Changes to a minibinder against a TIGR02301 family protein

The target was a TIGR02301 family protein from Gammaproteobacteria.

Target sequence: MLFRLNKLTLMFAASLALTTAQPREASAQNSEQLTAITALGSLNGIALHCKALSETQRIKRTLVATLPKRRQLGELFDYETNRSFMAFIEKNNTCPTPQSLEQRVDEALDRLKALFPAK

Starting binder: MIRTFKYNGYTVPIYVDPEDDEEEFMFLLALYVDELLAEMNDPFEALKLKEALYAHARAVYKEAKKQ

The predicted pose of the binder on its target:
């Protein structure tokens, strides 16, 4: 592998996402906005492990439509997706029912949209 | 336009929107690399491929933007 797999870059990007995810009027809500992204990352990791691929596509389509196209926000989502996916495997968790997962995704998507109003 | 990234015998098709700048490309890449976890049987291999893709992401973008 010639190009470095640079975990420091991923960690640095996550830190920068906290500092650069503040639009001019949304600085007071930055932690809630980041939490909404990580909540979707967590559900995405579960959905991927549990083969709920329609849910992963819903999550990603909504993120593309809702978020500013900032690298740090996308990397935050992916970081949490990986963590959640690996944690689910490690703990040998039982997959939620499709209905339960769909409801949790719905609620998380509604919260994201409320925190990132239409552009 | 679709470009391919090859690593360890894997071939990953990547869409590069000609209207996106590098920041927007990296954002979209980060959102869609999770498909490797869905497509690959070995999650540790998928994570390694993600890391390799991030490490080469700018080269992928520049290749796609060649005139």

Every structure and binding outcome here was computed, and none was measured.

1. The first candidate made two changes to the starting binder, p.Phe27Tyr and p.His56Phe. Phe27 lay against target Leu67, Lys69, Arg70 and Gly74, while His56 had no lasting target contact. In the model, the pair appeared to weaken binding. Tyr27 kept those neighbours and hydrogen-bonded to the target's Leu63 backbone, but binder Glu23 lost target Arg70. Burying a hydroxyl may have cost more than the bond repaid, though Phe56, still off the interface, could have contributed.

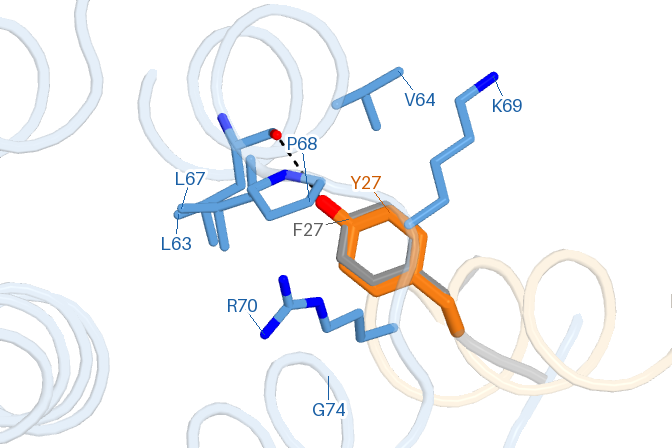
The p.Phe27Tyr change, with the old side chain gray, the new one orange and target residues including Leu63, Leu67 and Arg70 blue. Only one of the repeated predictions is pictured each time, with dashes for its possible hydrogen bonds; only those that persist from model to model count as bonds in the text.

2. Next came p.Val33Ala with p.Leu37Gln. Val33 grazed target Asp78, and Leu37 rested on target Leu48 and Phe85. Together they were predicted to be neutral for binding, and neither was kept. The binder shifted, with Gln37 retaining only Leu48, perhaps through its methylene groups.

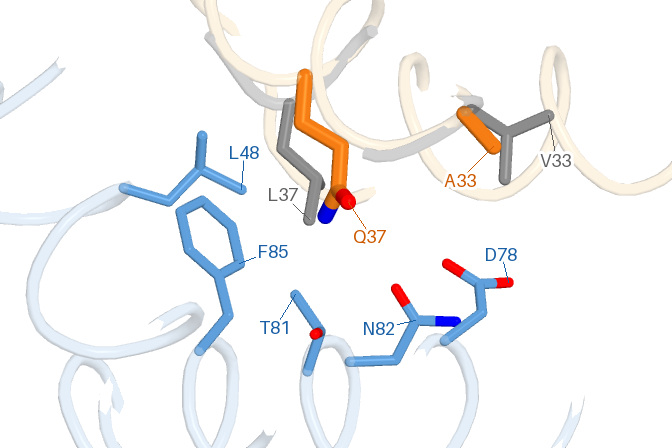
The p.Leu37Gln and p.Val33Ala changes beside target Leu48, Asp78 and Phe85.

3. The change p.Glu23Asp shortened a side chain that touched target Arg70 and Arg71 and hydrogen-bonded to the Arg71 backbone. Computed binding was level with the parent, the best design so far, which stayed in place. Asp23 only skimmed that stretch, while binder Phe27 gained target Val64. Keeping a negative charge near these basic residues may have sufficed.

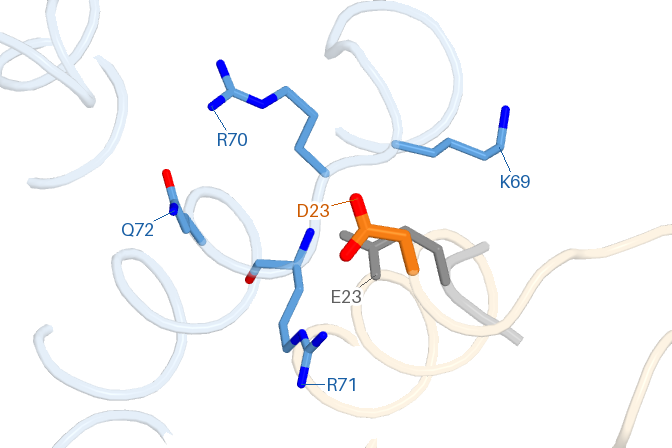
The p.Glu23Asp change beside target Lys69, Arg70 and Arg71.

4. In the second helix, p.Leu47Ile was paired with p.Tyr54Lys. Leu47 contacted target Asn82 and Met86, and Tyr54 hydrogen-bonded to target Asp78. The binder was predicted to hold more tightly, and this candidate became the parent. In a shifted pose, Ile47 kept the same partners, Lys54 formed a salt bridge with Asp78, and binder Leu31 lost target Val64. The charge pair was a plausible source of the gain, but neither change was tested alone.

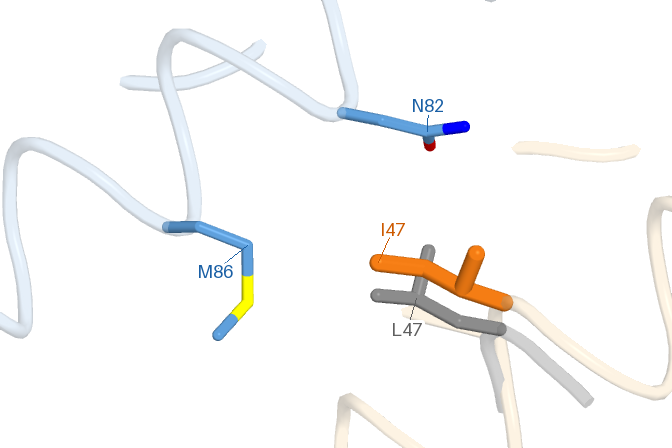
The p.Leu47Ile change beside target Asn82 and Met86.

5. This candidate combined p.Glu23Arg and p.Leu31Phe. Glu23 met target Arg70 and Arg71, and Leu31 sat against target Leu63 and Phe77. Against the parent, it was predicted to be a far poorer binder. No reliable pose emerged. Charge repulsion at position 23 or crowding at 31 could have been responsible.

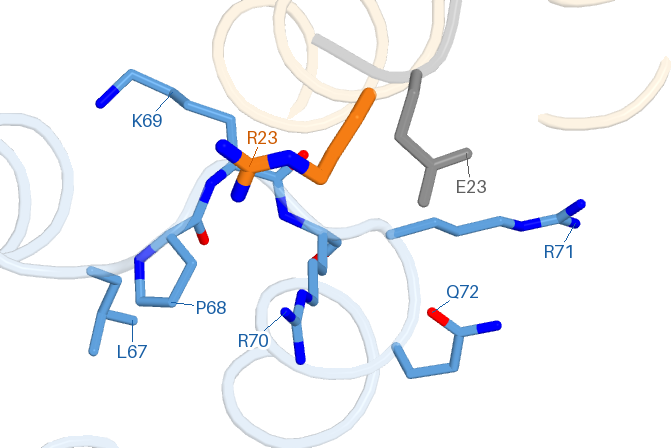
The p.Glu23Arg change laid onto the parent's pose, near target Lys69, Arg70 and Arg71.

6. Two tryptophans entered as p.Asp34Trp and p.Phe44Trp. Asp34 touched target Leu48, hydrogen-bonded to Asn44 and formed a salt bridge with Lys60; Phe44 touched target Met86. Predicted affinity came out lower. Trp34 kept Leu48 but traded its other partners for target Asp78, Thr81 and Asn82, while Trp44 stayed on Met86. The binder moved and several other contacts changed, suggesting that the added bulk disturbed its seating.

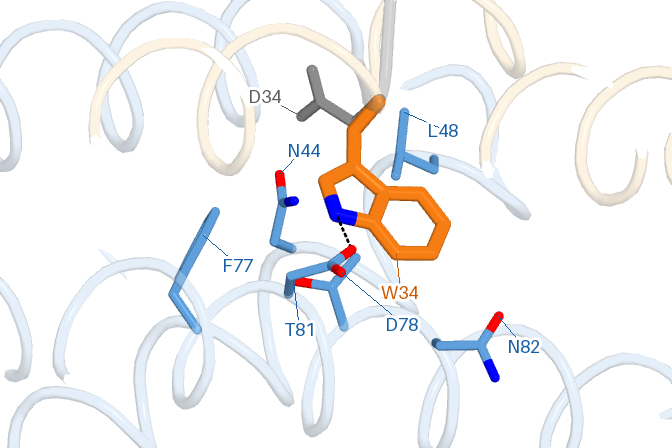
The p.Asp34Trp change near target Leu48, Asp78 and Thr81, with the parent laid onto the new pose.

7. Here p.Phe27Ser accompanied p.Arg58Leu. Phe27 lay along the target's Leu67 to Arg70 loop, and Arg58 sat near the like charge of target Arg71. Modelled binding appeared much worse, and the binder could not be placed with confidence. Losing the ring probably outweighed any relief of repulsion, although the two effects were not separated.

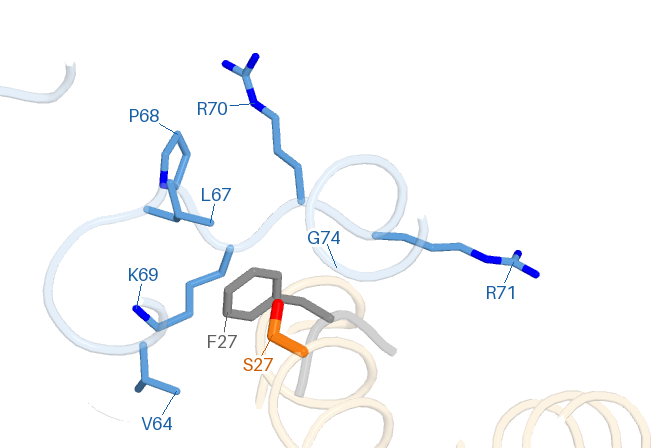
The p.Phe27Ser change laid onto the parent's pose, near target Leu67, Arg70 and Gly74.

8. On its own, p.Val33Ala trimmed a residue that just brushed target Asp78. It was a predicted setback for binding. Ala33 made no consistent target contact, the pose moved, and binder Glu23 lost target Arg70. Valine may have helped position the helix, a role possibly masked in candidate 2 by its different sequence.

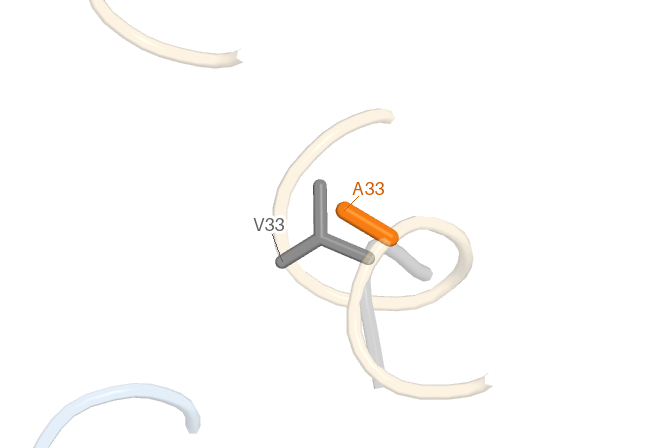
The p.Val33Ala change, with the parent laid onto the new pose and no target residue near enough to draw.

9. The change p.Met26Gly removed a side chain that leaned on target Arg71. Computed binding fell below the parent's. Gly26 scarcely reached Arg71 and binder Glu23 lost target Arg70, although binder Arg58 gained a salt bridge to target Glu75 and binder Phe27 reached target Val64. Lost packing and a more flexible helix were both plausible causes.

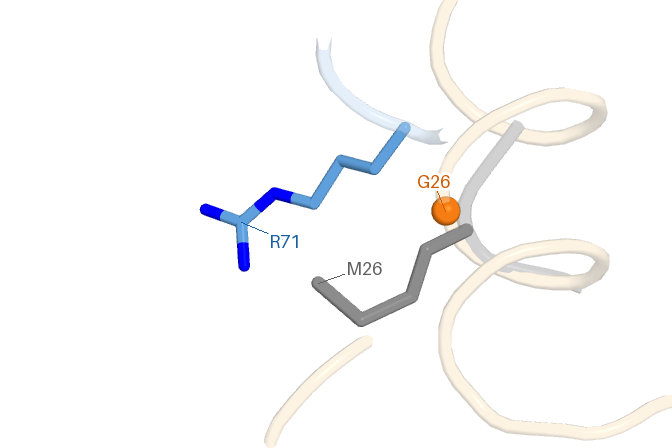
The p.Met26Gly change beside target Arg71.

10. With p.Glu23Trp, an indole replaced the carboxylate beside target Arg70 and Arg71. The binder was expected to hold far less tightly. There was no dependable pose to inspect, but a preference for a compact acid at this basic patch would fit the aspartate and arginine candidates too.

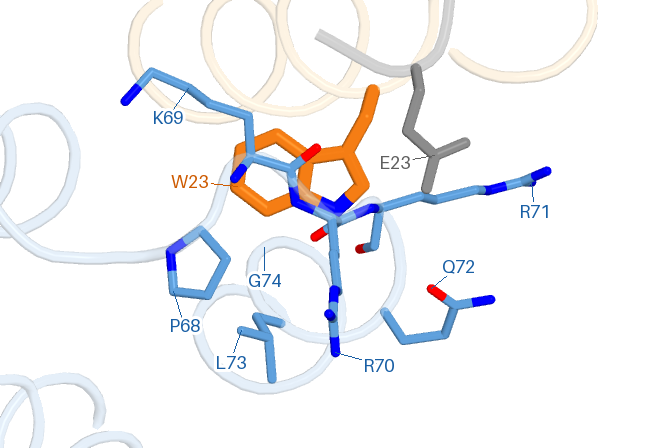
The p.Glu23Trp change laid onto the parent's pose, near target Lys69, Arg70 and Arg71.

11. The change p.Leu37Ile moved the branch point of a side chain touching target Leu48 and Phe85. The prediction was a poorer binder than the parent. The pose shifted, and Ile37 kept only Phe85. Since glutamine had kept Leu48 in the neutral candidate 2, reaching Leu48 may have mattered more.

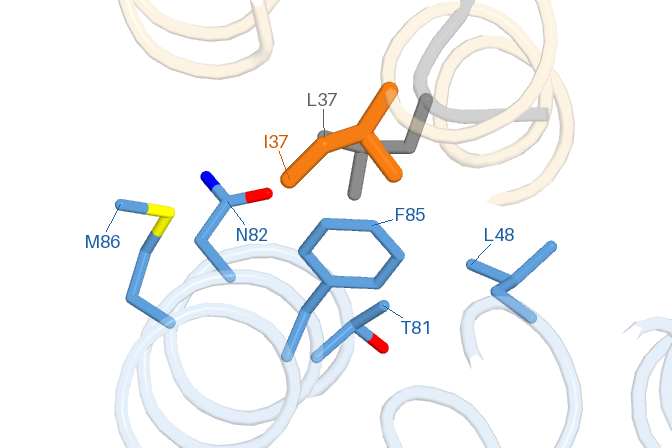
The p.Leu37Ile change beside target Leu48, Thr81 and Phe85.

12. Next, p.Phe27Glu put an acid where the ring met target Leu67, Lys69, Arg70 and Gly74. Predicted affinity dropped sharply, with no trustworthy pose. Despite its basic residues, this site seemed to need a broad ring against its nonpolar surfaces more than an opposite charge.

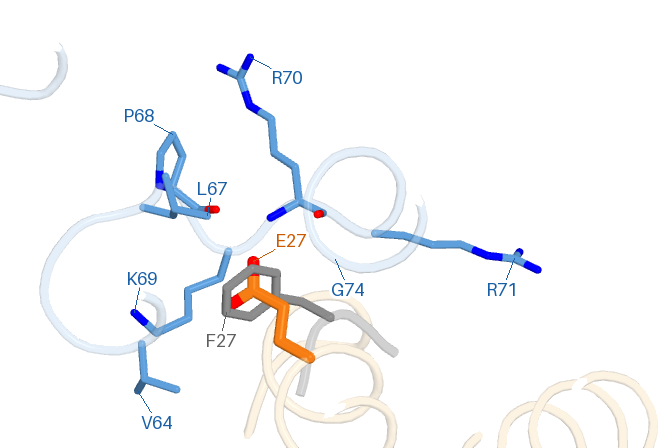
The p.Phe27Glu change laid onto the parent's pose, near target Leu67, Lys69 and Arg70.

13. The change p.Ala30Gly deleted a methyl group nestled against target Gly74 and Glu75. In the model, binding appeared far worse, and the binder's placement was uncertain. The methyl probably filled the space over Gly74, and glycine may also have loosened the binder's helix.

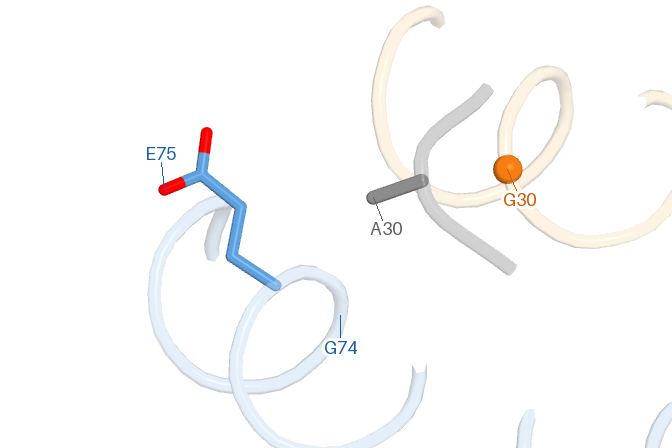
The p.Ala30Gly change laid onto the parent's pose, beside target Gly74 and Glu75.

14. With p.Asp34Ser, a small neutral residue replaced the acid that engaged target Asn44, Leu48 and Lys60. This was a predicted improvement in binding, and the candidate became the parent. Ser34 only lightly touched its surroundings, and binder Ala30 lost target Glu75. The contacts did not explain the gain; perhaps stripping water from aspartate had cost more than its salt bridge and hydrogen bond returned.

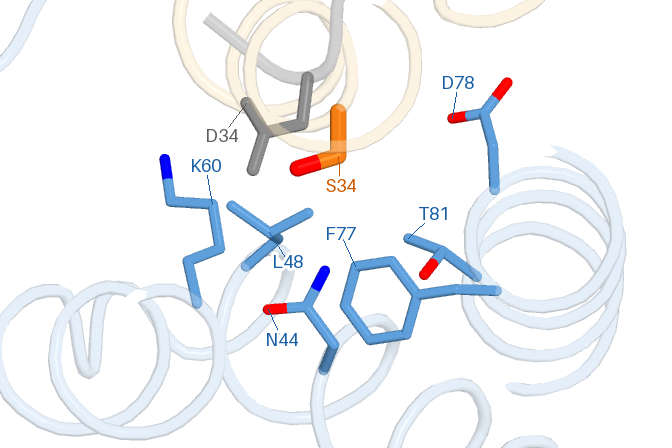
The p.Asp34Ser change near target Asn44, Leu48 and Lys60, with the earlier binder laid onto the new pose.

15. The change p.Ala38Leu enlarged a residue that touched target Leu48 and hydrogen-bonded through its backbone to target Lys51. Computed binding was far below the parent's. Leu38 kept Leu48 and reached target Leu53, but the pose shifted and the hydrogen bond disappeared. The larger side chain likely prevented a close approach.

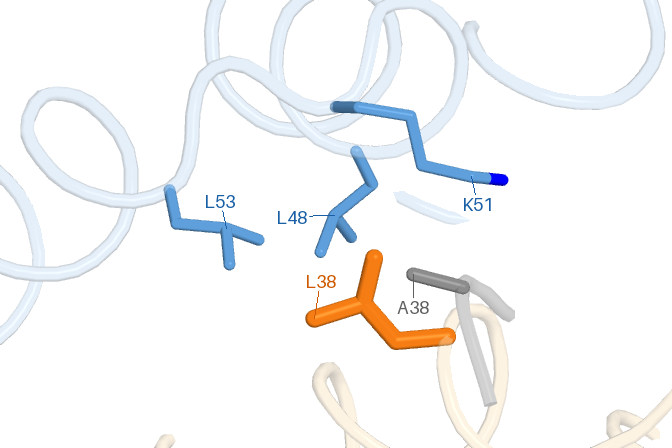
The p.Ala38Leu change beside target Leu48, Lys51 and Leu53.

16. This candidate joined p.Ala38Leu to p.Val60Ala. Ala38 met target Leu48 and Lys51, whereas Val60 had no stable target partner. The binder was predicted to hold much less tightly. Ala60 stayed off the interface, and Leu38 again gained Leu53 and lost Lys51 in a shifted pose, so the leucine probably accounted for the loss.

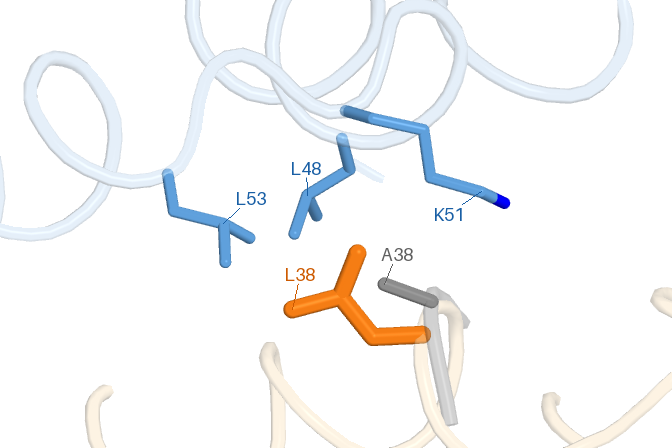
The p.Ala38Leu change among target Leu48, Lys51 and Leu53.

17. The change p.Val33Ala was then made in the Ser34 parent, where Val33 grazed target Met11 and Asp78. It was predicted to give a poorer binder. Those faint contacts vanished and the binder moved again, consistent with valine helping to seat it.

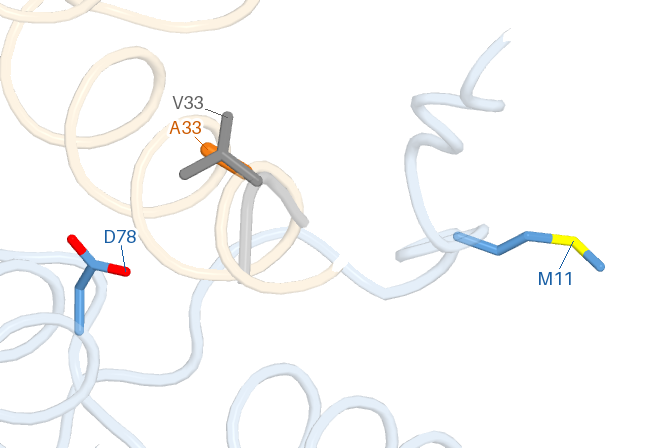
The p.Val33Ala change near target Met11 and Asp78.

18. Here p.Glu23Asp came with p.Phe44Lys. Glu23 hydrogen-bonded to the target's Arg71 backbone, and Phe44 lay on target Met86. Predicted affinity seemed to stay where it was, and the parent was retained. Asp23 kept the bond and touched target Arg70, while Lys44 still met Met86, presumably through its aliphatic stem.

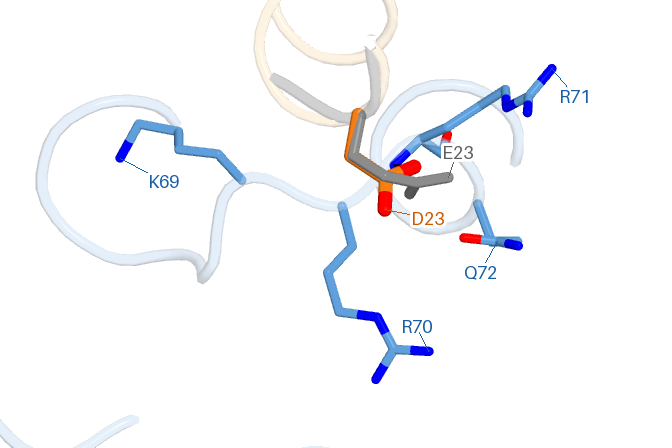
The p.Glu23Asp change near target Lys69, Arg70 and Arg71.

19. The changes p.Glu24Tyr and p.Leu29Ile came together. Glu24 rested against target Lys69, and Leu29 brushed target Met11. Modelled binding appeared far worse. Tyr24 still touched Lys69, while Ile29 had no persistent target contact. These small differences did not explain so large a loss, though removing an acid near lysine or adding a β-branched residue to the helix could have contributed.

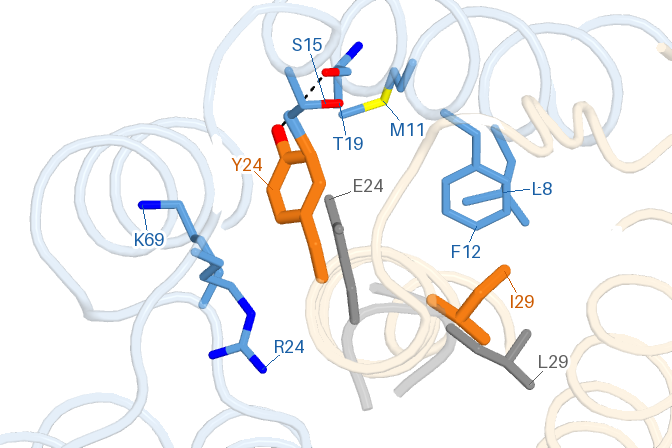
The p.Glu24Tyr and p.Leu29Ile changes, with target residues including Met11, Phe12 and Lys69.

The best design overall was candidate 14, carrying p.Leu47Ile, p.Tyr54Lys and p.Asp34Ser. It was predicted to bind better than the start, with a confidently modelled interface.

Final binder: MIRTFKYNGYTVPIYVDPEDDEEEFMFLLALYVSELLAEMNDPFEAIKLKEALKAHARAVYKEAKKQ

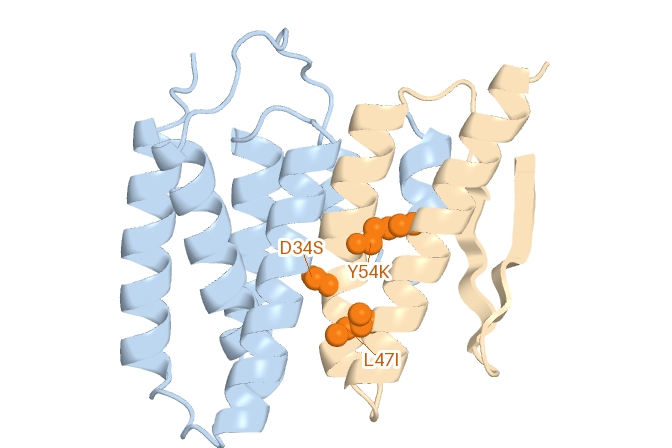
The final complex, with the target pale blue, the binder pale orange and side chains that differ from the start as orange spheres.

On the binder's first helix, the predictions favored phenylalanine at 27 against the target's Leu67 to Arg70 loop, glutamate or aspartate at 23, and methionine at 26 beside target Arg71. They favored alanine at the close approaches of 30 and 38, valine at 33, a small neutral serine at 34, and leucine at 37 spanning target Leu48 and Phe85. The best design also kept Leu31 against target Leu63 and Phe77, and Glu24 and Glu35 beside target Lys69 and Lys60, respectively.

On the second helix, they favored Ile47 and Lys54 as a pair, the former against target Asn82 and Met86, the latter ultimately bridging target Glu75 and Asp78. Binder Lys50 also paired with Asp78, and position 44 seemed not to need a ring. The single changes to avoid, on these predictions, were tryptophan at 23, glycine at 26 or 30, glutamate at 27, alanine at 33, isoleucine at 37 and leucine at 38.